Target, an L,D-transpeptidase family protein from Verrucomicrobiae: MCRWHVYYSVKEPGSEERVVKIDLSEQKARIYDAVGNEILTTKVSTGKKGFATPKGVFVITDKNRDWTSTLYHAKMPYFQRLSSRDFGLHQGVVPGYPASHGCIRLPAGTAAKLFKMLQLGDRVEISQ

Starting binder, a minibinder of 67 residues: MTPEERRKKAIELGYIMEQIEDAMKIVLAKAANGGKPVSPDKSLDDLPPKMVFELMARARELMEALQ

Predicted complex (target, then binder):
């Protein structure tokens, strides 16, 4: 079995899948529809020095409107977990630079919008 | 309160204080930008007053509990 083919077989071809692309250097996320049109752009705040947000390709694996962090015991509204990891998207304060402990903070209005728009299995790509 | 409960509240308070500091950076950046929003998306309220109020209220609750 070739390891390089595992990647593309995770997703159903031709689905109505959204793709979220997070640019760590710009502190921005761009959301694309299934045909590649950019449908939304937002500022984000990702992990600060010492708490780097992981780079790579992830998928949304669970969603919780009213999550409480097991690490920080703080509320993380509109939480969307990435690849069953201990990080994800959530509503938070977005100051325009990396300020989080690894999660991707979304502005309040955008966090709610993406929670409704994004689905389990949607792809999230995090790069420089 | 148990030592474990105290530790969790202290961790939460530290995390919330970081967010309050981040919020103050937004306020200062707006002041430096002539009061104009620094975000291009008018549908976003990067820092709704309710969100700031809730952060500060929770911080006060935690500080009172930890005294």
């Amino acid at each position: 079995m070739c390891r390089w083919h595992v990647y593309y077989s995770v997703k159903e071809p031709g689905s109505e899948e959204r793709v979220v692309k997070i640019d760590l250097s710009e502190q921005k996320a761009r959301i694309y529809d299934a045909v590649g049109n950019e449908i939304l752009t937002t500022k984000v705040s990702t992990g600060k020095k010492g708490f780097a947000t992981p780079k790579g390709v992830f998928v949304i694996t669970d969603k919780n409107r009213d999550w409480t962090s097991t690490l920080y015991h703080a509320k993380m509204p509109y939480f969307q977990r990435l690849s069953s990891r201990d990080f994800g998207l959530h509503q938070g304060v977005v100051p325009g630079y990396p300020a989080s402990h690894g999660c991707i903070r979304l502005p309040a209005g955008t966090a709610a919008k993406l929670f409704k728009m994004l689905q389990l299995g949607d792809r999230v790509e995090i790069s420089q | 309160m148990t030592p474990e409960e105290r530790r969790k509240k202290a961790i939460e308070l530290g995390y919330i204080m970081e967010q309050i500091e981040d919020a103050m950076k937004i306020v200062l950046a707006k002041a430096a930008n002539g009061g104009k929003p620094v975000s291009p998306d008018k549908s976003l309220d990067d820092l709704p007053p309710k969100m700031v109020f809730e952060l500060m209220a929770r911080a006060r609750e935690l500080m009172e509990a930890l005294q």

The site combined strands and loops of the target, with aromatic, aliphatic and basic side chains close together. The binder's first helix ran along it: K8, I11, E12 and Y15 lay against the target's Y72, H73 and A74, and A23, K25 and I26 met the target's V93–Y97 loop. Between these groups, the binder's E18 and D22 paired with the target's K48 and R105. From the second helix, L47, P48 and M51 reached the target around V93 and A108.

All structures and binding outcomes described here were computed, not measured. Each trial mutated the binder and was compared with the incumbent, the best design up to that point.

## Trial 1: E18Q

With E18Q in the first helix, predicted affinity was much lower. The glutamate had formed a salt bridge with the target's K48 and a hydrogen bond to its H101. Glutamine has nearly the same shape and can still hydrogen-bond, but it carries no charge, so the likely cause was the missing charge opposite the lysine. The variant could not be placed reliably on the target, and the starting design remained the incumbent.

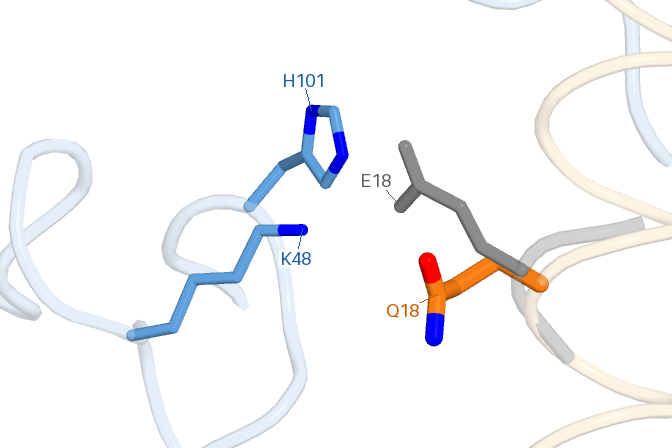
E18Q laid onto the earlier pose beside target K48 and H101, with the old side chain gray, the new one orange and target residues blue. These views use one predicted model apiece and draw its polar contacts as dashes; the discussion ignores those that don't recur across predictions.

## Trial 2: Y15V/K25V

Y15V/K25V was far less likely to bind, by the model, and was discarded. The binder's Y15 had rested against the target's Y72, A74 and H101, while its K25 had lain along the target's Y97 and hydrogen-bonded to it. Valine is too short to replace either an aromatic ring or a lysine chain, and its branching suits a helix poorly. No dependable pose emerged, and either mutation could have been responsible.

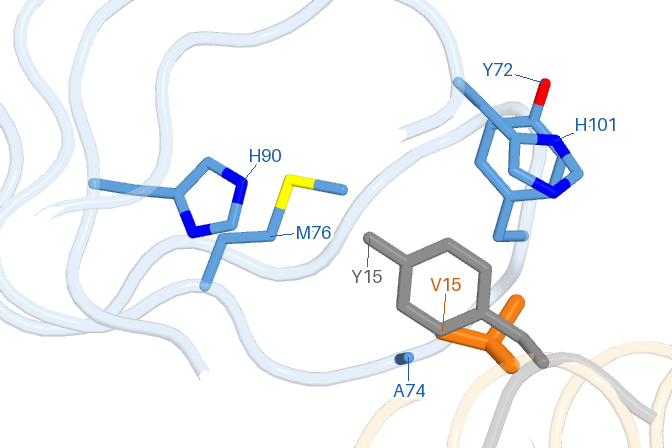
Y15V laid onto the earlier pose, with target Y72, A74, M76, H90 and H101.

## Trial 3: Q19E/A23Q

Predicted affinity decreased sharply with Q19E/A23Q. In the first helix, Q19 had only grazed the target's G92, V93 and R105, and A23 had sat against the target's V93. A glutamate near arginine might look attractive, but it could also have put a charge in a partly buried spot, and glutamine may have been too large for the alanine's place. With no reliable structure to separate these possibilities, the pair was dropped.

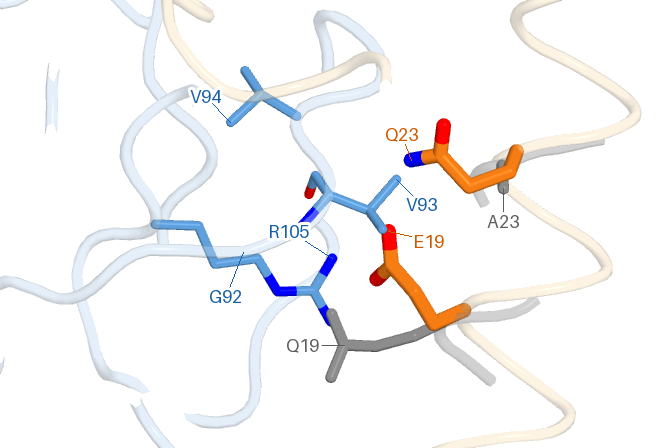
Q19E/A23Q laid onto the earlier pose, with target G92, V93, V94 and R105.

## Trial 4: I26N

I26N caused a large fall in predicted affinity and was not kept. Near the end of the first helix, the isoleucine had leaned on the target's P95. A proline ring offers a nonpolar surface and no hydrogen-bond donor, making it a poor partner for asparagine. The model found no convincing arrangement for the variant, which suggested that this small hydrophobic contact mattered.

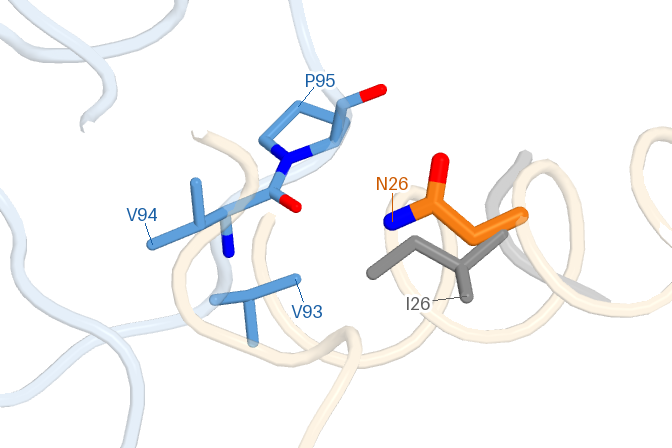
I26N laid onto the earlier pose, with target V93, V94 and P95.

## Trial 5: E18V/I26L

For E18V/I26L, predicted affinity was again far below the incumbent's. Valine could supply neither the salt bridge to the target's K48 nor the hydrogen bond to its H101, whereas leucine kept the side chain facing the target's P95 hydrophobic. The pose was uncertain and the variant was set aside. Since E18Q alone had been so costly, losing the glutamate was probably explanation enough, and the effect of leucine remained unknown.

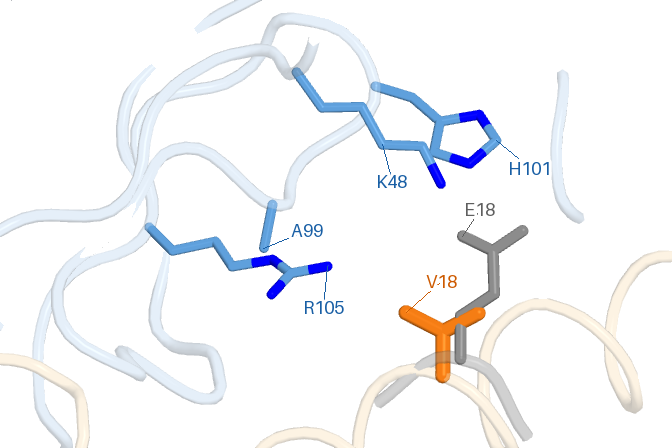
E18V laid onto the earlier pose, with target K48, A99, H101 and R105.

## Trial 6: Y15H/L47Y

The model rated Y15H/L47Y much less likely to bind, and the incumbent stood. Histidine offered a smaller, more polar ring where tyrosine had met the target's Y72, A74 and H101. In the second helix, a bulky tyrosine replaced the leucine that had touched the target's V93. No trustworthy pose was obtained. Both replacements of the binder's Y15 had now accompanied large predicted losses, although neither had been tested alone.

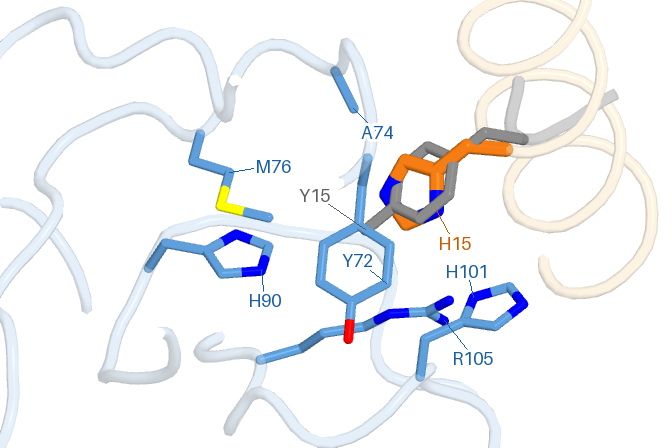
Close-up of Y15H with target Y72, A74, M76, H90, H101 and R105.

## Trial 7: D22L/D41E

D22L/D41E lowered predicted affinity greatly and was rejected. The binder's D22 had formed a salt bridge with the target's R105 and a hydrogen bond to its Y97, while also touching its V93 and P95. Leucine might preserve the nonpolar contacts but could satisfy neither polar partner. D41, in the binder's loop, had merely brushed the target's T41, so D22L was the stronger suspect, though the variant gave no settled pose to inspect.

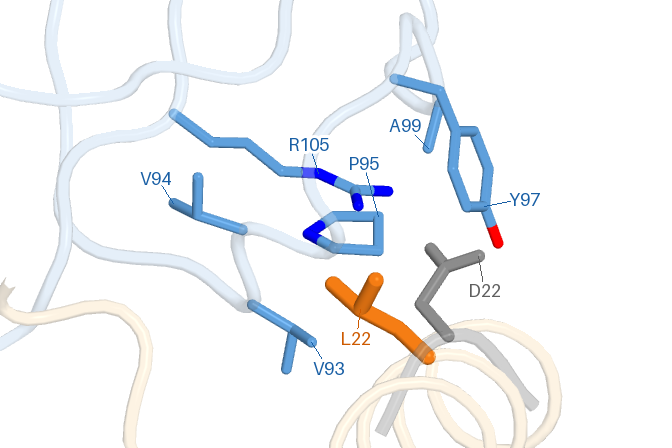
D22L laid onto the earlier pose, with target V93, V94, P95, Y97, A99 and R105.

## Trial 8: K25I/M51Y

Predicted affinity was lower with K25I/M51Y, so neither mutation was carried forward. Isoleucine gave up the lysine's hydrogen bond to the target's Y97 and scarcely reached that ring. In the second helix, tyrosine covered the same target residues as methionine had: Q91, G92 and V93. Elsewhere, the binder's Q19 settled against the target's R105, and its Y15 lost contact with the target's H101. The weakened contact with Y97 was a plausible cause, but this trial could not apportion the loss.

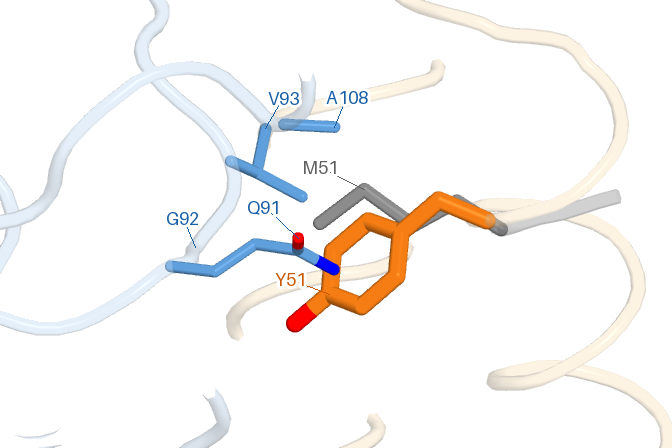
Close-up of M51Y with target Q91, G92, V93 and A108.

## Trial 9: L47D/P49T

With L47D/P49T, predicted affinity increased, and the variant became the incumbent. Neither new residue, both near the start of the second helix, made a lasting contact with the target. The leucine's contact with the target's V93 disappeared, as did that of the binder's P48 with the target's A108. Instead, the binder's D46 came against the target's P107 and hydrogen-bonded to the backbone of A108.

The benefit therefore seemed indirect. Aspartate is often favorable at the beginning of a helix, and replacing a proline frees the backbone, so either mutation might have helped reposition this segment.

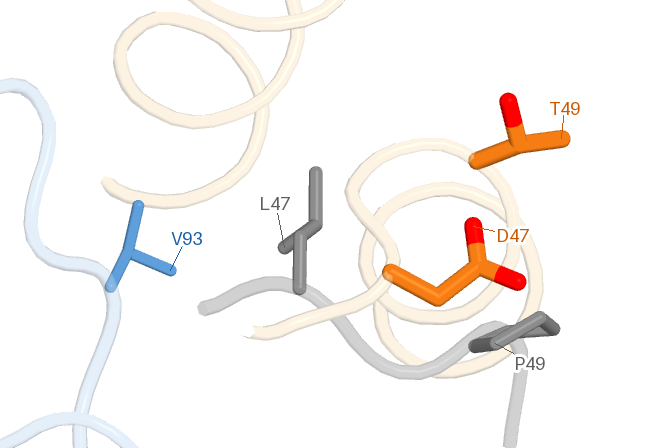
Close-up of L47D/P49T with target V93.

## Trial 10: K25I

K25I on its own decreased predicted affinity and was discarded. In the new incumbent, the lysine lay against the target's Y97 without a steady hydrogen bond, and isoleucine touched the same ring. The contacts thus did not explain the loss. Lysine's charge, flexibility or greater preference for a helix may have counted, all of which valine had also lacked in trial 2.

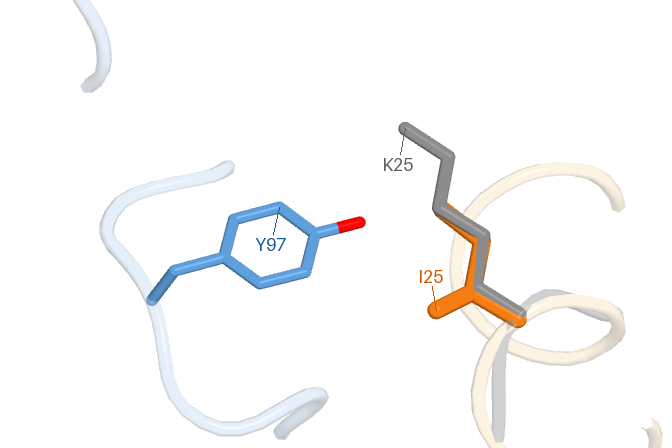
Close-up of K25I with target Y97.

## Trial 11: P3E

P3E left predicted affinity essentially unchanged. The position lay at the beginning of the first helix, where neither proline nor glutamate engaged the target. Both residues suit the first turn of a helix, which may explain the indifference. The incumbent kept its proline.

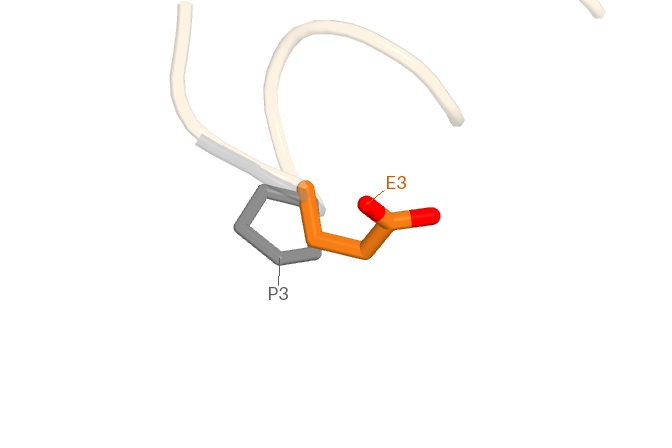
Close-up of P3E, with no target residue near enough to be drawn.

## Trial 12: E21S/F53M

E21S/F53M was about as likely to bind as the incumbent, by the model, and was not adopted. Position 21 in the first helix and position 53 in the second made no persistent target contact before or after mutation. The contrast with E18 was instructive: a glutamate only one turn away, but without a partner on the target, appeared dispensable.

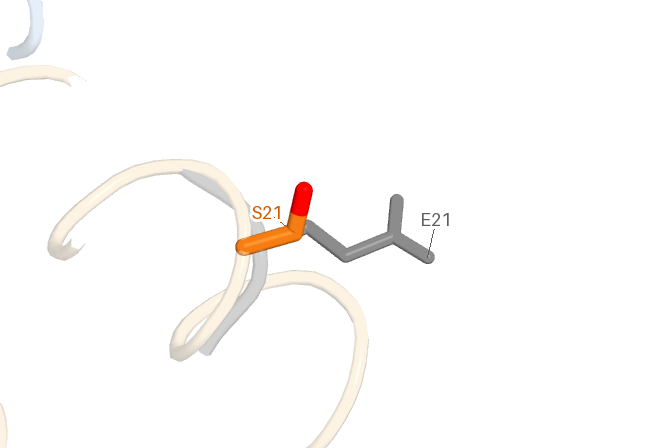
Close-up of E21S, with no target residue within drawing range.

## Trial 13: K25I/M51Y

Applied to the current incumbent, K25I/M51Y gave lower predicted affinity and was again dropped. Isoleucine stayed against the target's Y97, and tyrosine spread over the target's Q91, G92 and V93, where methionine had now been touching only V93. The binder's E12 gained a backbone-to-backbone hydrogen bond with the target's Y72, Y15 reached the target's M76, and Q19 hydrogen-bonded to the backbone of the target's V93.

A richer set of contacts had not produced a better prediction. Because K25I had been unfavorable alone in this same background, it could have accounted for the decrease.

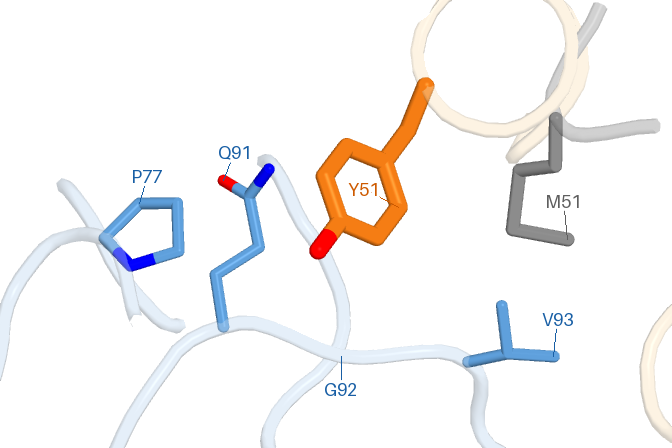
Close-up of M51Y with target P77, Q91, G92 and V93.

## Trial 14: K42M/P48E

Predicted affinity was higher with K42M/P48E, which became the incumbent. Neither original residue had held a steady contact in the preceding design. The new glutamate in the second helix formed a salt bridge with the target's K43 and lay against its P107, while the methionine in the loop only skimmed the target's P95 and G96.

The contacts of the binder's E12, Y15 and Q19 seen in trial 13 appeared here too. Meanwhile, the binder's D46 left the target's P107 and A108, and D22 drew away from the target's V93. The new salt bridge was the most direct explanation, although removing a binder lysine near a basic surface could also have helped.

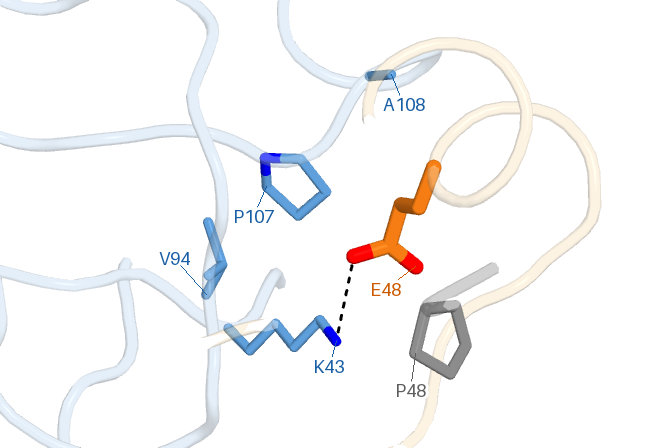
P48E with the old binder laid onto the new pose, showing target K43, V94, P107 and A108.

## Trial 15: E12F

Predicted affinity dropped steeply with E12F, and the mutation was rejected. In the first helix, E12 had lain against the target's H73 and A74, with its backbone hydrogen-bonded to that of the target's Y72. Phenylalanine has the same backbone groups, but its rigid ring may have obstructed so close an approach. Loss of the negative charge was another possibility, and the lack of a credible pose left the question open.

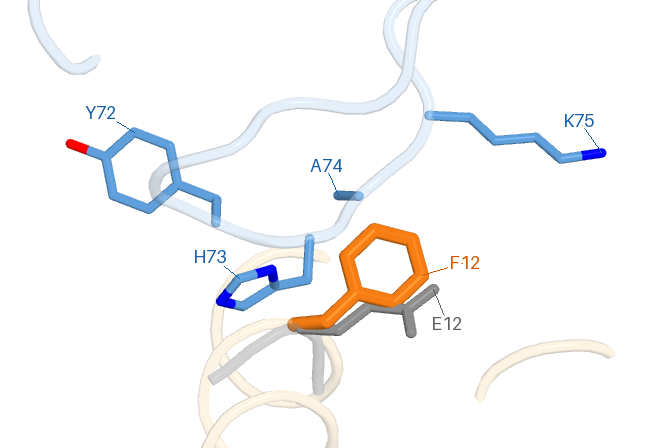
E12F laid onto the earlier pose, with target Y72, H73, A74 and K75.

## Trial 16: K8S

K8S made no appreciable difference to predicted affinity. Early in the first helix, serine touched the target's H73 just as lysine had. The long chain and its positive charge evidently added little at this edge of the interface. The incumbent retained K8.

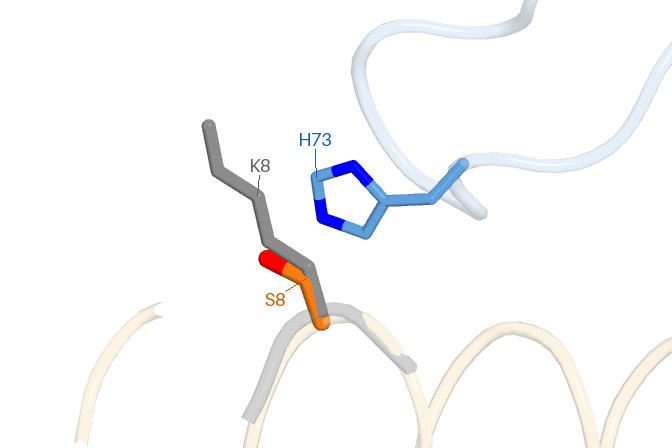
Close-up of K8S with target H73.

## Trial 17: A23L/D41K

A23L/D41K was far less likely to bind, according to the model, and was discarded. In the incumbent, the loop residue D41 had formed a salt bridge with the target's K28 and had lain against the target's K43, with a backbone hydrogen bond to it. Lysine lost the bridge and the hydrogen bond and hardly touched K43, as might be expected of a positive charge facing other lysines.

Leucine kept the alanine's contact with the target's V93, but the binder's Q19 lost its hydrogen bond to that residue's backbone. Crowding at position 23, also suspected in trial 3, may therefore have added to the cost of reversing the charge.

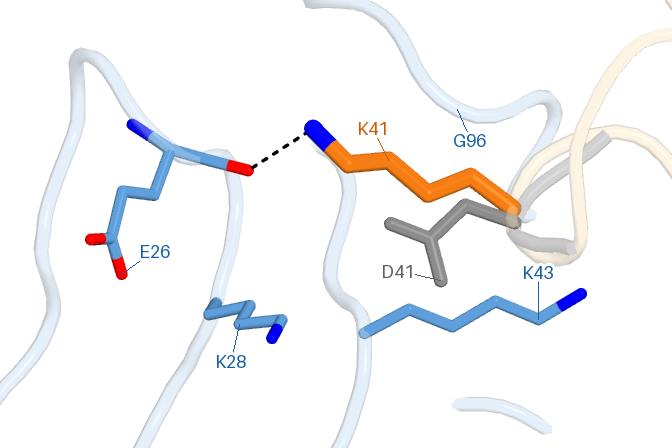
Close-up of D41K with target E26, K28, K43 and G96.

## Trial 18: M51Y

M51Y alone increased predicted affinity and became the incumbent. Methionine had touched the target's Q91, G92, V93 and A108. Tyrosine kept all but A108, and the binder's D47 gained a contact with the target's G109. A flat ring may cover the exposed backbone around a glycine better than a flexible methionine does. The result supported K25I as the liability in trials 8 and 13, although the background had also changed since then.

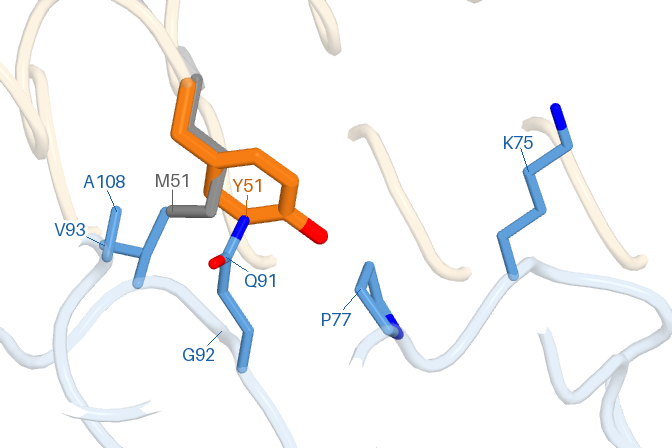
Close-up of M51Y with target K75, P77, Q91, G92, V93 and A108.

## The final design

The best design carried K42M/L47D/P48E/P49T/M51Y. Its modelled interface was confident, and its predicted affinity was much higher than that of the starting binder.

Final binder: MTPEERRKKAIELGYIMEQIEDAMKIVLAKAANGGKPVSPDMSLDDDETKYVFELMARARELMEALQ

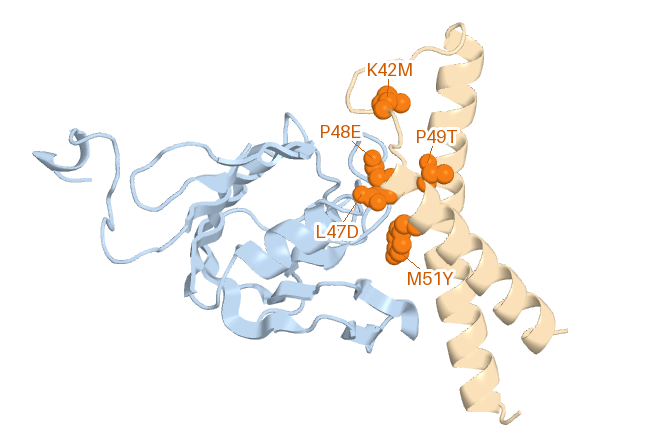
The whole final complex, with the target pale blue, the binder pale orange and the side chains that differ from the start as orange spheres.

The predictions favored acidic residues opposite the target's basic ones: binder E18 against target K48, D22 against R105, and E48 against K43. The evidence was cleanest for E18, where even glutamine was costly. They also favored keeping D41 in the binder's loop, beside the target's K43, and avoiding a positive charge there.

Around these charges, the model preferred a large aromatic side chain at binder position 15, against the target's Y72, A74, M76 and H101, and a hydrophobic one at position 26, against the target's P95. It favored tyrosine at position 51, over the target's Q91–V93. Binder I11, never varied, lay against the target's Y72 and H73, and Q19 hydrogen-bonded to the backbone of the target's V93. Lysine was preferred to isoleucine at position 25, even though it made no steady contact in the final model.

The predictions argued against a bulky ring at binder position 12, a polar residue at 26 and, less certainly, anything larger than alanine at 23. Positions 3, 8, 21 and 53 tolerated the replacements tried. Overall, they favored leaving the contact face of the first helix intact and adjusting the end of the loop and the start of the second helix, where all the predicted gains arose.